# An antibody Fv against FDXACB1, substitution by substitution

The surface this antibody covered on human ferredoxin-fold anticodon-binding domain-containing protein 1 (FDXACB1) comprised a loop with two adjacent lysines, the acidic start of a helix, and strands bearing hydrophobic side chains and an arginine.

Target sequence: LYPPCYVHDVSFWIDQKKGFDELEFHTVARAVSQDTIISIQFLSRFQHPKTQQVSLCYRLTYQTCDKALTQQQVASMQSQFRKEIQQHLYVIPR

Starting Fv: VH: QVQLVQSGAEVKKPGATVKISCKVSGYTFDDYYMHWVQQAPGKGLEWMGRVDPEEGYTKYDPKFQGRVTITADTSTDTAYMELSSLRSEDTAVYYCARDYYPDIIYWDYFDYWGQGTLVTVSS VL: DIVMTQSPDSLAVSLGERATINCKSSQSVLTQPDNKNYLAWYQQKPGQPPKLLIYYASTRESGVPDRFSGSGSGTDFTLTISSLQAEDVAVYYCQQYYGHPTFGQGTKLEQL

Predicted complex (target, then binder):
Amino acid sequence: LYPPCYVHDVSFWIDQKKGFDELEFHTVARAVSQDTIISIQFLSRFQHPKTQQVSLCYRLTYQTCDKALTQQQVASMQSQFRKEIQQHLYVIPR
Amino acid sequence: QVQLVQSGAEVKKPGATVKISCKVSGYTFDDYYMHWVQQAPGKGLEWMGRVDPEEGYTKYDPKFQGRVTITADTSTDTAYMELSSLRSEDTAVYYCARDYYPDIIYWDYFDYWGQGTLVTVSS
Amino acid sequence: DIVMTQSPDSLAVSLGERATINCKSSQSVLTQPDNKNYLAWYQQKPGQPPKLLIYYASTRESGVPDRFSGSGSGTDFTLTISSLQAEDVAVYYCQQYYGHPTFGQGTKLEQL
């Protein structure tokens, strides 16, 4: 039997002048989730046709091997992660 | 015709502070990050930190954090690097370097470099 | 930090011969959104600042002779000088910019 697995996507607008630091994105995800995020998958890049703003979308998979996660615990981690990337990566979550 | 011109060589004693200037011409200073790179004699290159001249935000390598201050003065198109509490191992050539303007990625490579400033720290 | 390791530390090559310099990163420098390798090569001659040769692992900077080429992906990269000229005697550095910049230790290229 496998522990429950939760999947949440995150999408955000980047600051194209400053750029997007993908390594720091992974670092923030690890720190906020205390290694509960076991997978980070890039899904898509979207450029808005009128504003030329670029958004990125990543898929996060939450799972532990030793403690049961609840949906509410994962939602809390996801919410904190969205706040942290806005603060540290100059992104605007969608 | 992009140019990055650094201030001249300096001799310092341990514990002192040095401040090196890097005056730019041939491009819009506010639009590119300015980086500083250390090269000790006979050794390789080590990134020290950078500044956003427009907004003043900085980022430093942990090795230099607490001793380095990088600033930019957009009224004179000049960047500065100040290194305090100098040690003999800080004897090096210091370069300013402009990154290439990034498309969507935060870090980049350095397309133009200053001529270098030798700082010698000796007792 | 992403550690960059070059090999060899020094290399002697006859004029007109091929020179090959390797660079290995401690983790992948291939970006997902761009699908590009964030790796650059620099040439540095004595008393001069580094000069950019190659970016994105394989794209030559303007004004760089076409005898310089870069290749590789992920963690393993190569700078090749197809036919060495006397002015190519220098130290060569690789640099990653996937995270904050780090450089290889350098490879000294000498004329045999």
């Amino acid at each position: 039997l496998y522990p429950p697995c939760y999947v949440h996507d995150v999408s955000f607008w980047i600051d194209q002048k400053k750029g997007f630091d993908e390594l720091e994105f992974h670092t923030v995800a690890r720190a906020v989730s205390q290694d509960t995020i076991i997978s980070i998958q890039f899904l898509s890049r979207f450029q808005h046709p009128k504003t030329q703003q670029v958004s990125l979308c990543y898929r996060l998979t939450y799972q532990t091997c030793d403690k049961a996660l609840t949906q509410q615990q994962v939602a809390s981690m996801q919410s904190q992660f969205r706040k942290e990337i806005q603060q540290h990566l100059y992104v605007i979550p969608r | 015709q992009v140019q990055l011109v650094q201030s001249g060589a300096e001799v310092k004693k341990p514990g002192a502070t040095v401040k090196i200037s890097c005056k730019v011409s041939g491009y819009t200073f506010d639009d590119y990050y300015m980086h500083w790179v250390q090269q000790a004699p006979g050794k390789g290159l080590e990134w020290m930190g950078r500044v956003d001249p427009e907004e003043g935000y900085t980022k430093y390598d942990p090795k230099f954090q607490g001793r380095v201050t990088i600033t930019a003065d957009t009224s004179t198109d000049t960047a500065y690097m100040e290194l305090s509490s100098l040690r003999s191992e800080d004897t090096a050539v210091y370069y300013c370097a402009r990154d290439y303007y990034p498309d969507i990625i935060y870090w980049d490579y350095f397309d133009y470099w200053g001529q270098g400033t030798l700082v010698t720290v000796s007792s | 930090d992403i550690v960059m390791t070059q090999s060899p530390d020094s290399l002697a090559v006859s004029l007109g011969e091929r020179a090959t310099i390797n660079c290995k990163s401690s983790q992948s420098v291939l970006t997902q959104p761009d699908n590009k390798n964030y790796l650059a090569w620099y040439q540095q001659k004595p008393g001069q600042p580094p000069k950019l040769l190659i970016y994105y692992a394989s794209t030559r900077e303007s004004g760089v002779p076409d005898r310089f080429s870069g290749s590789g992906s992920g963690t393993d990269f190569t700078l090749t000088i197809s036919s060495l000229q006397a002015e190519d005697v220098a130290v060569y550095y690789c640099q990653q910019y996937y995270g904050h910049p780090t450089f290889g230790q350098g490879t000294k290229l000498e004329q045999l």

Nothing was tested at the bench: all structures and effects on binding were computed predictions. Antibody residues are marked HC (heavy chain) or LC (light chain), unmarked residues belong to the target, and numbering is sequential along each chain. Each round was compared with the parent, the best design up to that point.

## The lysine loop and the start of the helix

Round 1 made HC Y57E, which ranked far worse than the parent. HC Tyr57, in CDR-H2, had rested against Lys18; with glutamate there, the complex could not be modelled reliably. An acid near a lysine looks attractive, but lysine also has a long hydrocarbon stem, which the ring probably suited better.

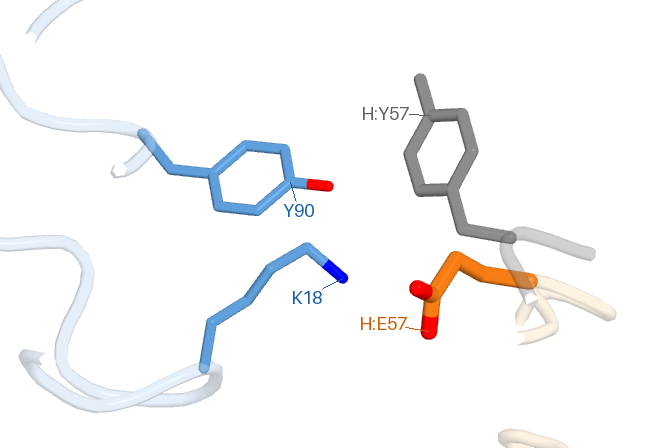
HC Y57E near Lys18 and Tyr90, with the old side chain in gray, the new one in orange and target residues in blue. Only one of the repeated predictions is pictured each time, with dashes for its possible hydrogen bonds; the text goes by what most predictions agree on, which may be fewer bonds.

Round 2 combined HC Y101E and HC W107N in CDR-H3, and the predicted effect was negative. HC Tyr101 had lain against Lys17, and HC Trp107 had hydrogen-bonded to Asp21. The variant had no dependable pose, and the loss of either ring could have been responsible.

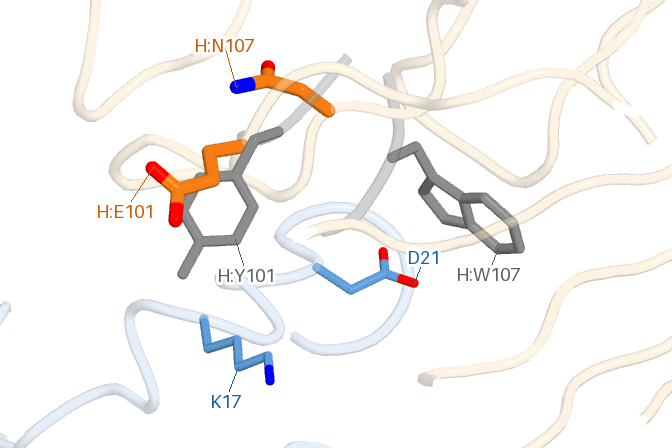
HC Y101E and HC W107N with Lys17 and Asp21.

In round 3, HC Y57L with LC Y98G scored far below the parent. Besides removing the ring beside Lys18, this pair stripped CDR-L3 of a tyrosine that had hydrogen-bonded to Glu22 and covered both Glu22 and Leu23. No trustworthy pose emerged. Glycine could replace none of those side-chain contacts, though its share of the damage was not isolated.

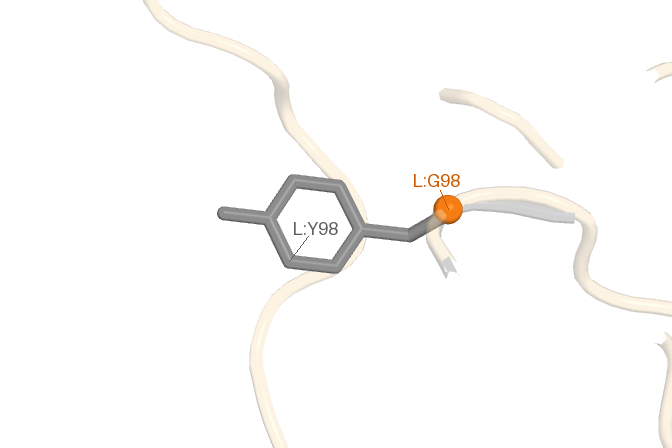
LC Y98G, with the parent laid onto the new pose.

Round 4 paired HC Y57F with HC I105S and was predicted to strengthen binding. HC Phe57 still leaned on Lys18, suggesting that this contact needed no hydroxyl. In CDR-H3, HC Ser105 only grazed Lys18, Gly19 and Phe20, as isoleucine had, and a small polar residue may have suited so loose a fit. Elsewhere, HC Asp30 gained a backbone hydrogen bond with Lys17 and HC Ile104 reached Val54, while HC Glu55 lost its salt bridge to Lys18 and LC Ile2 left Leu23. Neither substitution could be credited alone, and both were carried forward.

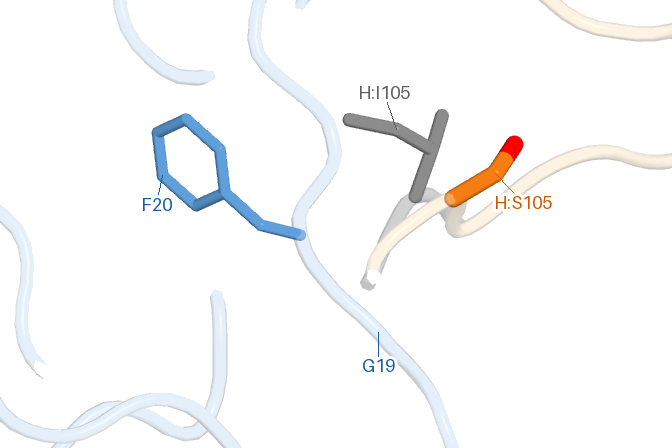
HC I105S beside Gly19 and Phe20.

Round 5 introduced HC D103Q and LC Y98I, which together ranked far worse. In CDR-H3, the salt bridge from HC Asp103 to Arg45 gave way to a hydrogen bond from glutamine to Gln16. LC Ile98 kept the contact with Leu23 but not with Glu22, which also lost its backbone hydrogen bond with LC Gln32. New salt bridges from CDR-H2 to Lys18 apparently could not offset such losses.

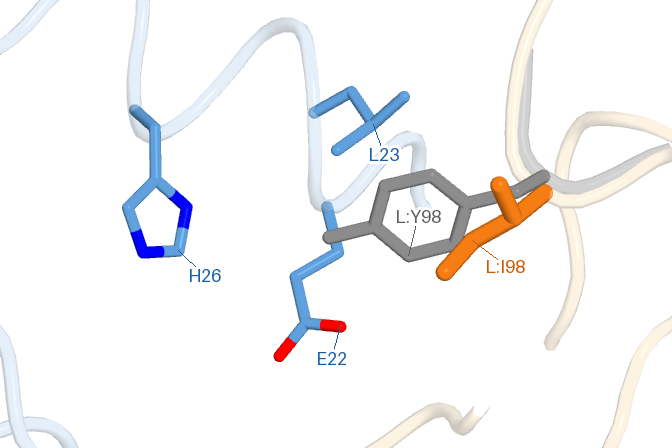
LC Y98I with Glu22, Leu23 and His26.

For round 6, HC F57Y plus LC G99M, the predicted effect was strongly negative. HC Phe57 had touched Lys18, and LC Gly99 in CDR-L3 had only skimmed Leu23; the variant could not be placed with confidence. Because the starting design had accommodated HC Tyr57, crowding or backbone strain from the methionine seemed the likelier cause, although it was never tried alone.

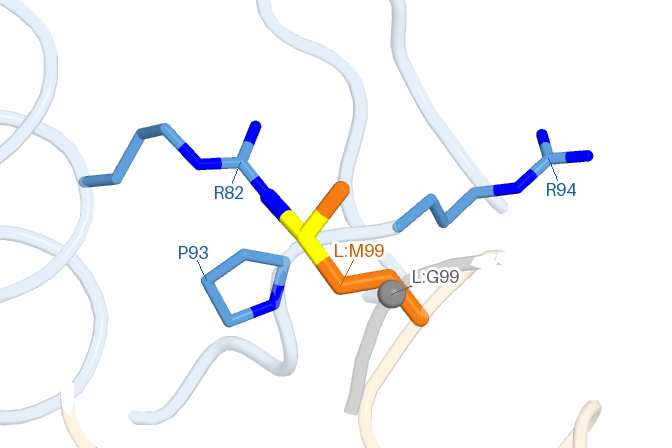
LC G99M with Arg82, Pro93 and Arg94, the parent superimposed on the new pose.

HC E54M, in round 7, was predicted to weaken binding sharply. HC Glu54 in CDR-H2 had formed a salt bridge with Lys17, and methionine left the pose uncertain. The two side chains are similar in length, so the missing charge was probably what mattered.

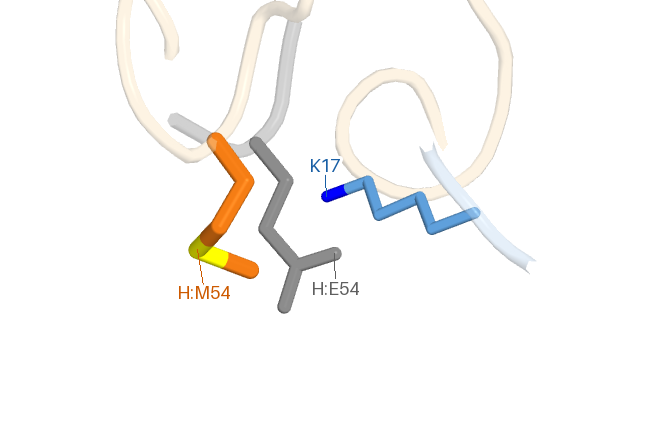
HC E54M beside Lys17.

## CDR-L1 at the helix, CDR-H2 at the lysines

Round 8 tried LC Q32Y, which scored about level with the parent and was not kept. Like glutamine, the CDR-L1 tyrosine lay against Glu22 and Phe42 and made a backbone hydrogen bond with Glu22. Contacts around Lys17 were reshuffled, but the larger side chain found no new partner.

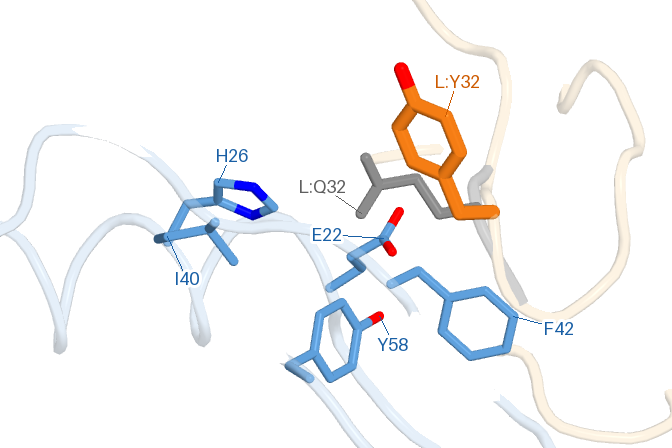
LC Q32Y among Glu22, His26, Ile40, Phe42 and Tyr58.

In round 9, HC E55Y ranked worse. HC Glu55 had no stable partner in this parent, whereas tyrosine settled against Lys18. However, nearby salt bridges rearranged and HC Ile104 lost contact with Arg45 and Val54. The local gain may have come at the expense of the fit of CDR-H3.

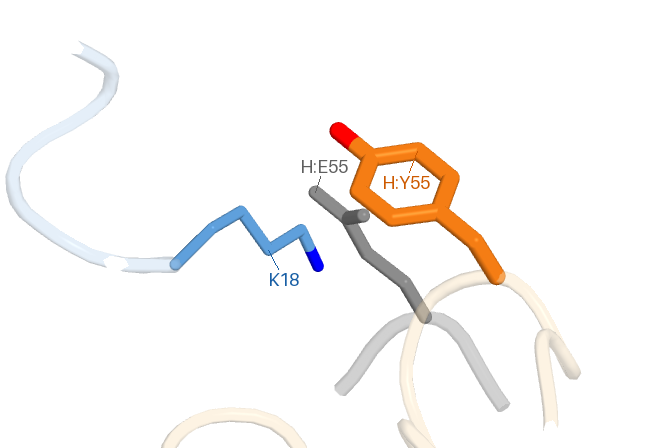
HC E55Y beside Lys18.

Round 10 brought together HC E55D and LC T31Y, and the variant scored far above the parent. The shorter HC Asp55 formed a salt bridge with Lys18. In CDR-L1, where threonine had scarcely reached Glu22, LC Tyr31 nestled against Phe20 and Glu22 and hydrogen-bonded to the Phe20 backbone, a combination well suited to a ring tipped with a hydroxyl. LC Ile2 regained Leu23, although LC Asp34 lost its salt bridge to Arg45. Either substitution or both could have driven the gain, and both entered the parent.

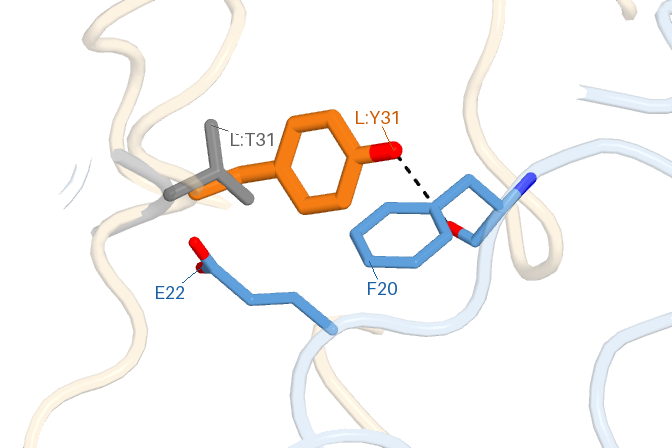
LC T31Y with Phe20 and Glu22.

Round 11 made LC Q32H, and the predicted effect was positive. Histidine preserved the two hydrogen bonds that glutamine now made with Glu22, one involving backbone, and the packing against Glu22 and Phe42. The contacts therefore did not explain the improvement. LC His32 was carried forward.

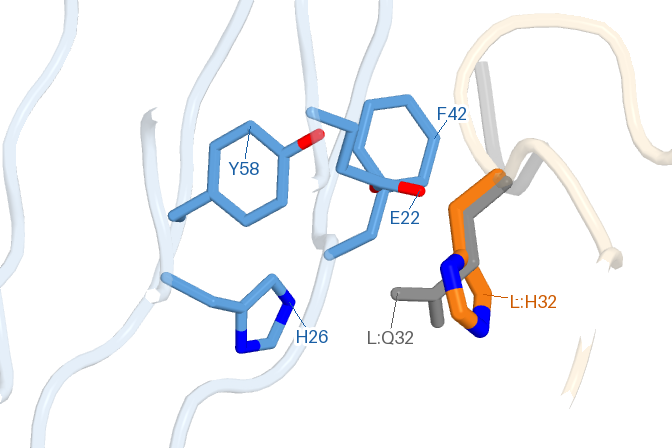
LC Q32H among Glu22, His26, Phe42 and Tyr58.

## The edge of CDR-H3 and the light-chain patch

In round 12, HC Y101E ranked about the same as the parent and was not adopted. By now HC Tyr101 merely brushed Lys17, and glutamate made only glancing contact with Lys17 and Lys18. This hinted that HC W107N had caused the loss in round 2, though HC Tyr101 had been more engaged in that earlier parent.

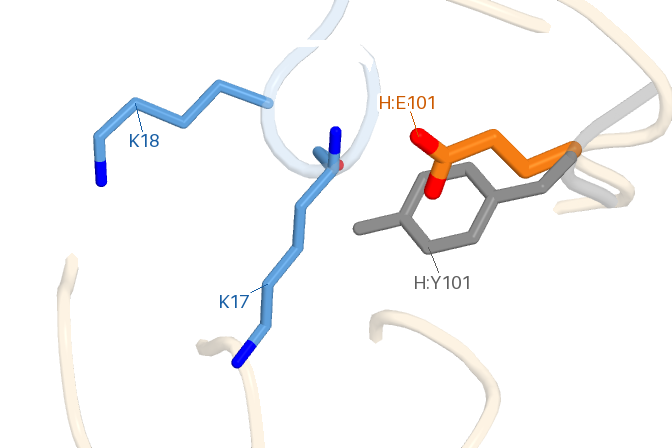
HC Y101E near Lys17 and Lys18.

Round 13, LC H32A with LC P33D, was predicted to weaken binding greatly. LC His32 had held Glu22 and Phe42, while LC Pro33 had sat among Phe20, Phe42 and Leu56 and made a backbone hydrogen bond with Arg45. No reliable pose remained. Placing a charge in that hydrophobic cluster was plausibly costly, but so was removing the histidine ring.

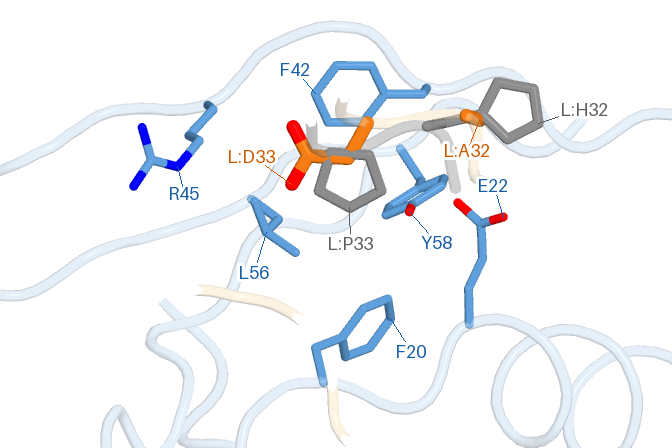
LC H32A and LC P33D with Phe20, Glu22, Phe42, Arg45, Leu56 and Tyr58.

LC Y98R, in round 14, scored below the parent. Arginine kept the contact with Leu23 and replaced tyrosine's hydrogen bond and packing at Glu22 with a salt bridge. The heavy chain gained some packing, but LC Tyr31 no longer lay against Phe20. A flat ring seemed to fit here better than a flexible side chain of complementary charge.

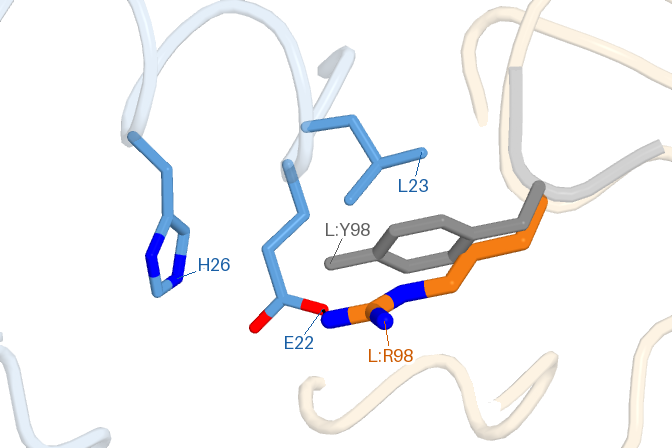
LC Y98R with Glu22, Leu23 and His26.

## The whole interface

The best design was the one from round 11, carrying HC E55D, HC Y57F, HC I105S, LC T31Y and LC Q32H. It ranked far better than the start, and its interface was predicted with confidence.

Final Fv: VH: QVQLVQSGAEVKKPGATVKISCKVSGYTFDDYYMHWVQQAPGKGLEWMGRVDPEDGFTKYDPKFQGRVTITADTSTDTAYMELSSLRSEDTAVYYCARDYYPDISYWDYFDYWGQGTLVTVSS VL: DIVMTQSPDSLAVSLGERATINCKSSQSVLYHPDNKNYLAWYQQKPGQPPKLLIYYASTRESGVPDRFSGSGSGTDFTLTISSLQAEDVAVYYCQQYYGHPTFGQGTKLEQL

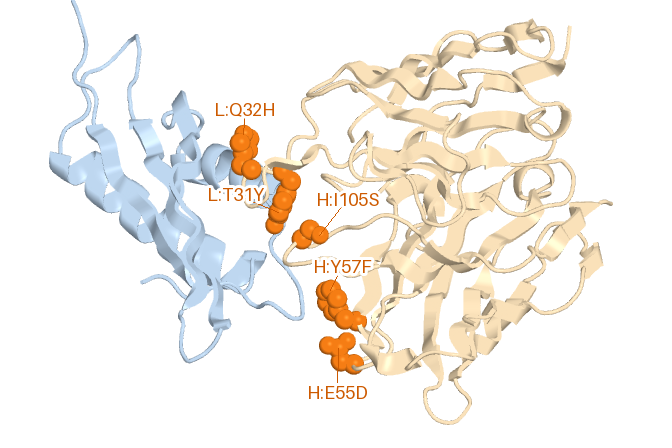
The final complex, with the target in pale blue, the binder in pale orange and side chains that differ from the start as orange spheres.

At the lysine loop, the predictions favored acids, with HC Glu54 facing Lys17 and HC Asp55 facing Lys18. They also favored an aromatic ring at HC position 57, although it was not among the final design's steady contacts. CDR-H3 held the middle: HC Ile104 and HC Tyr106 supplied packing and backbone hydrogen bonds to Phe20, HC Asp103 paired with Arg45, and HC Trp107 hydrogen-bonded to Asp21.

Around Glu22, the predictions favored rings able to both pack and hydrogen-bond, namely LC Tyr31, LC His32 and LC Tyr98, with nonpolar LC Pro33 against the hydrophobic cluster. They argued against removing the charge at HC position 54, placing tyrosine at HC position 55 or glutamate at HC position 57, and replacing LC Tyr98, even for a salt bridge. On the weaker evidence of paired substitutions, they also favored leaving HC Asp103, HC Trp107, LC Pro33 and LC Gly99 in place.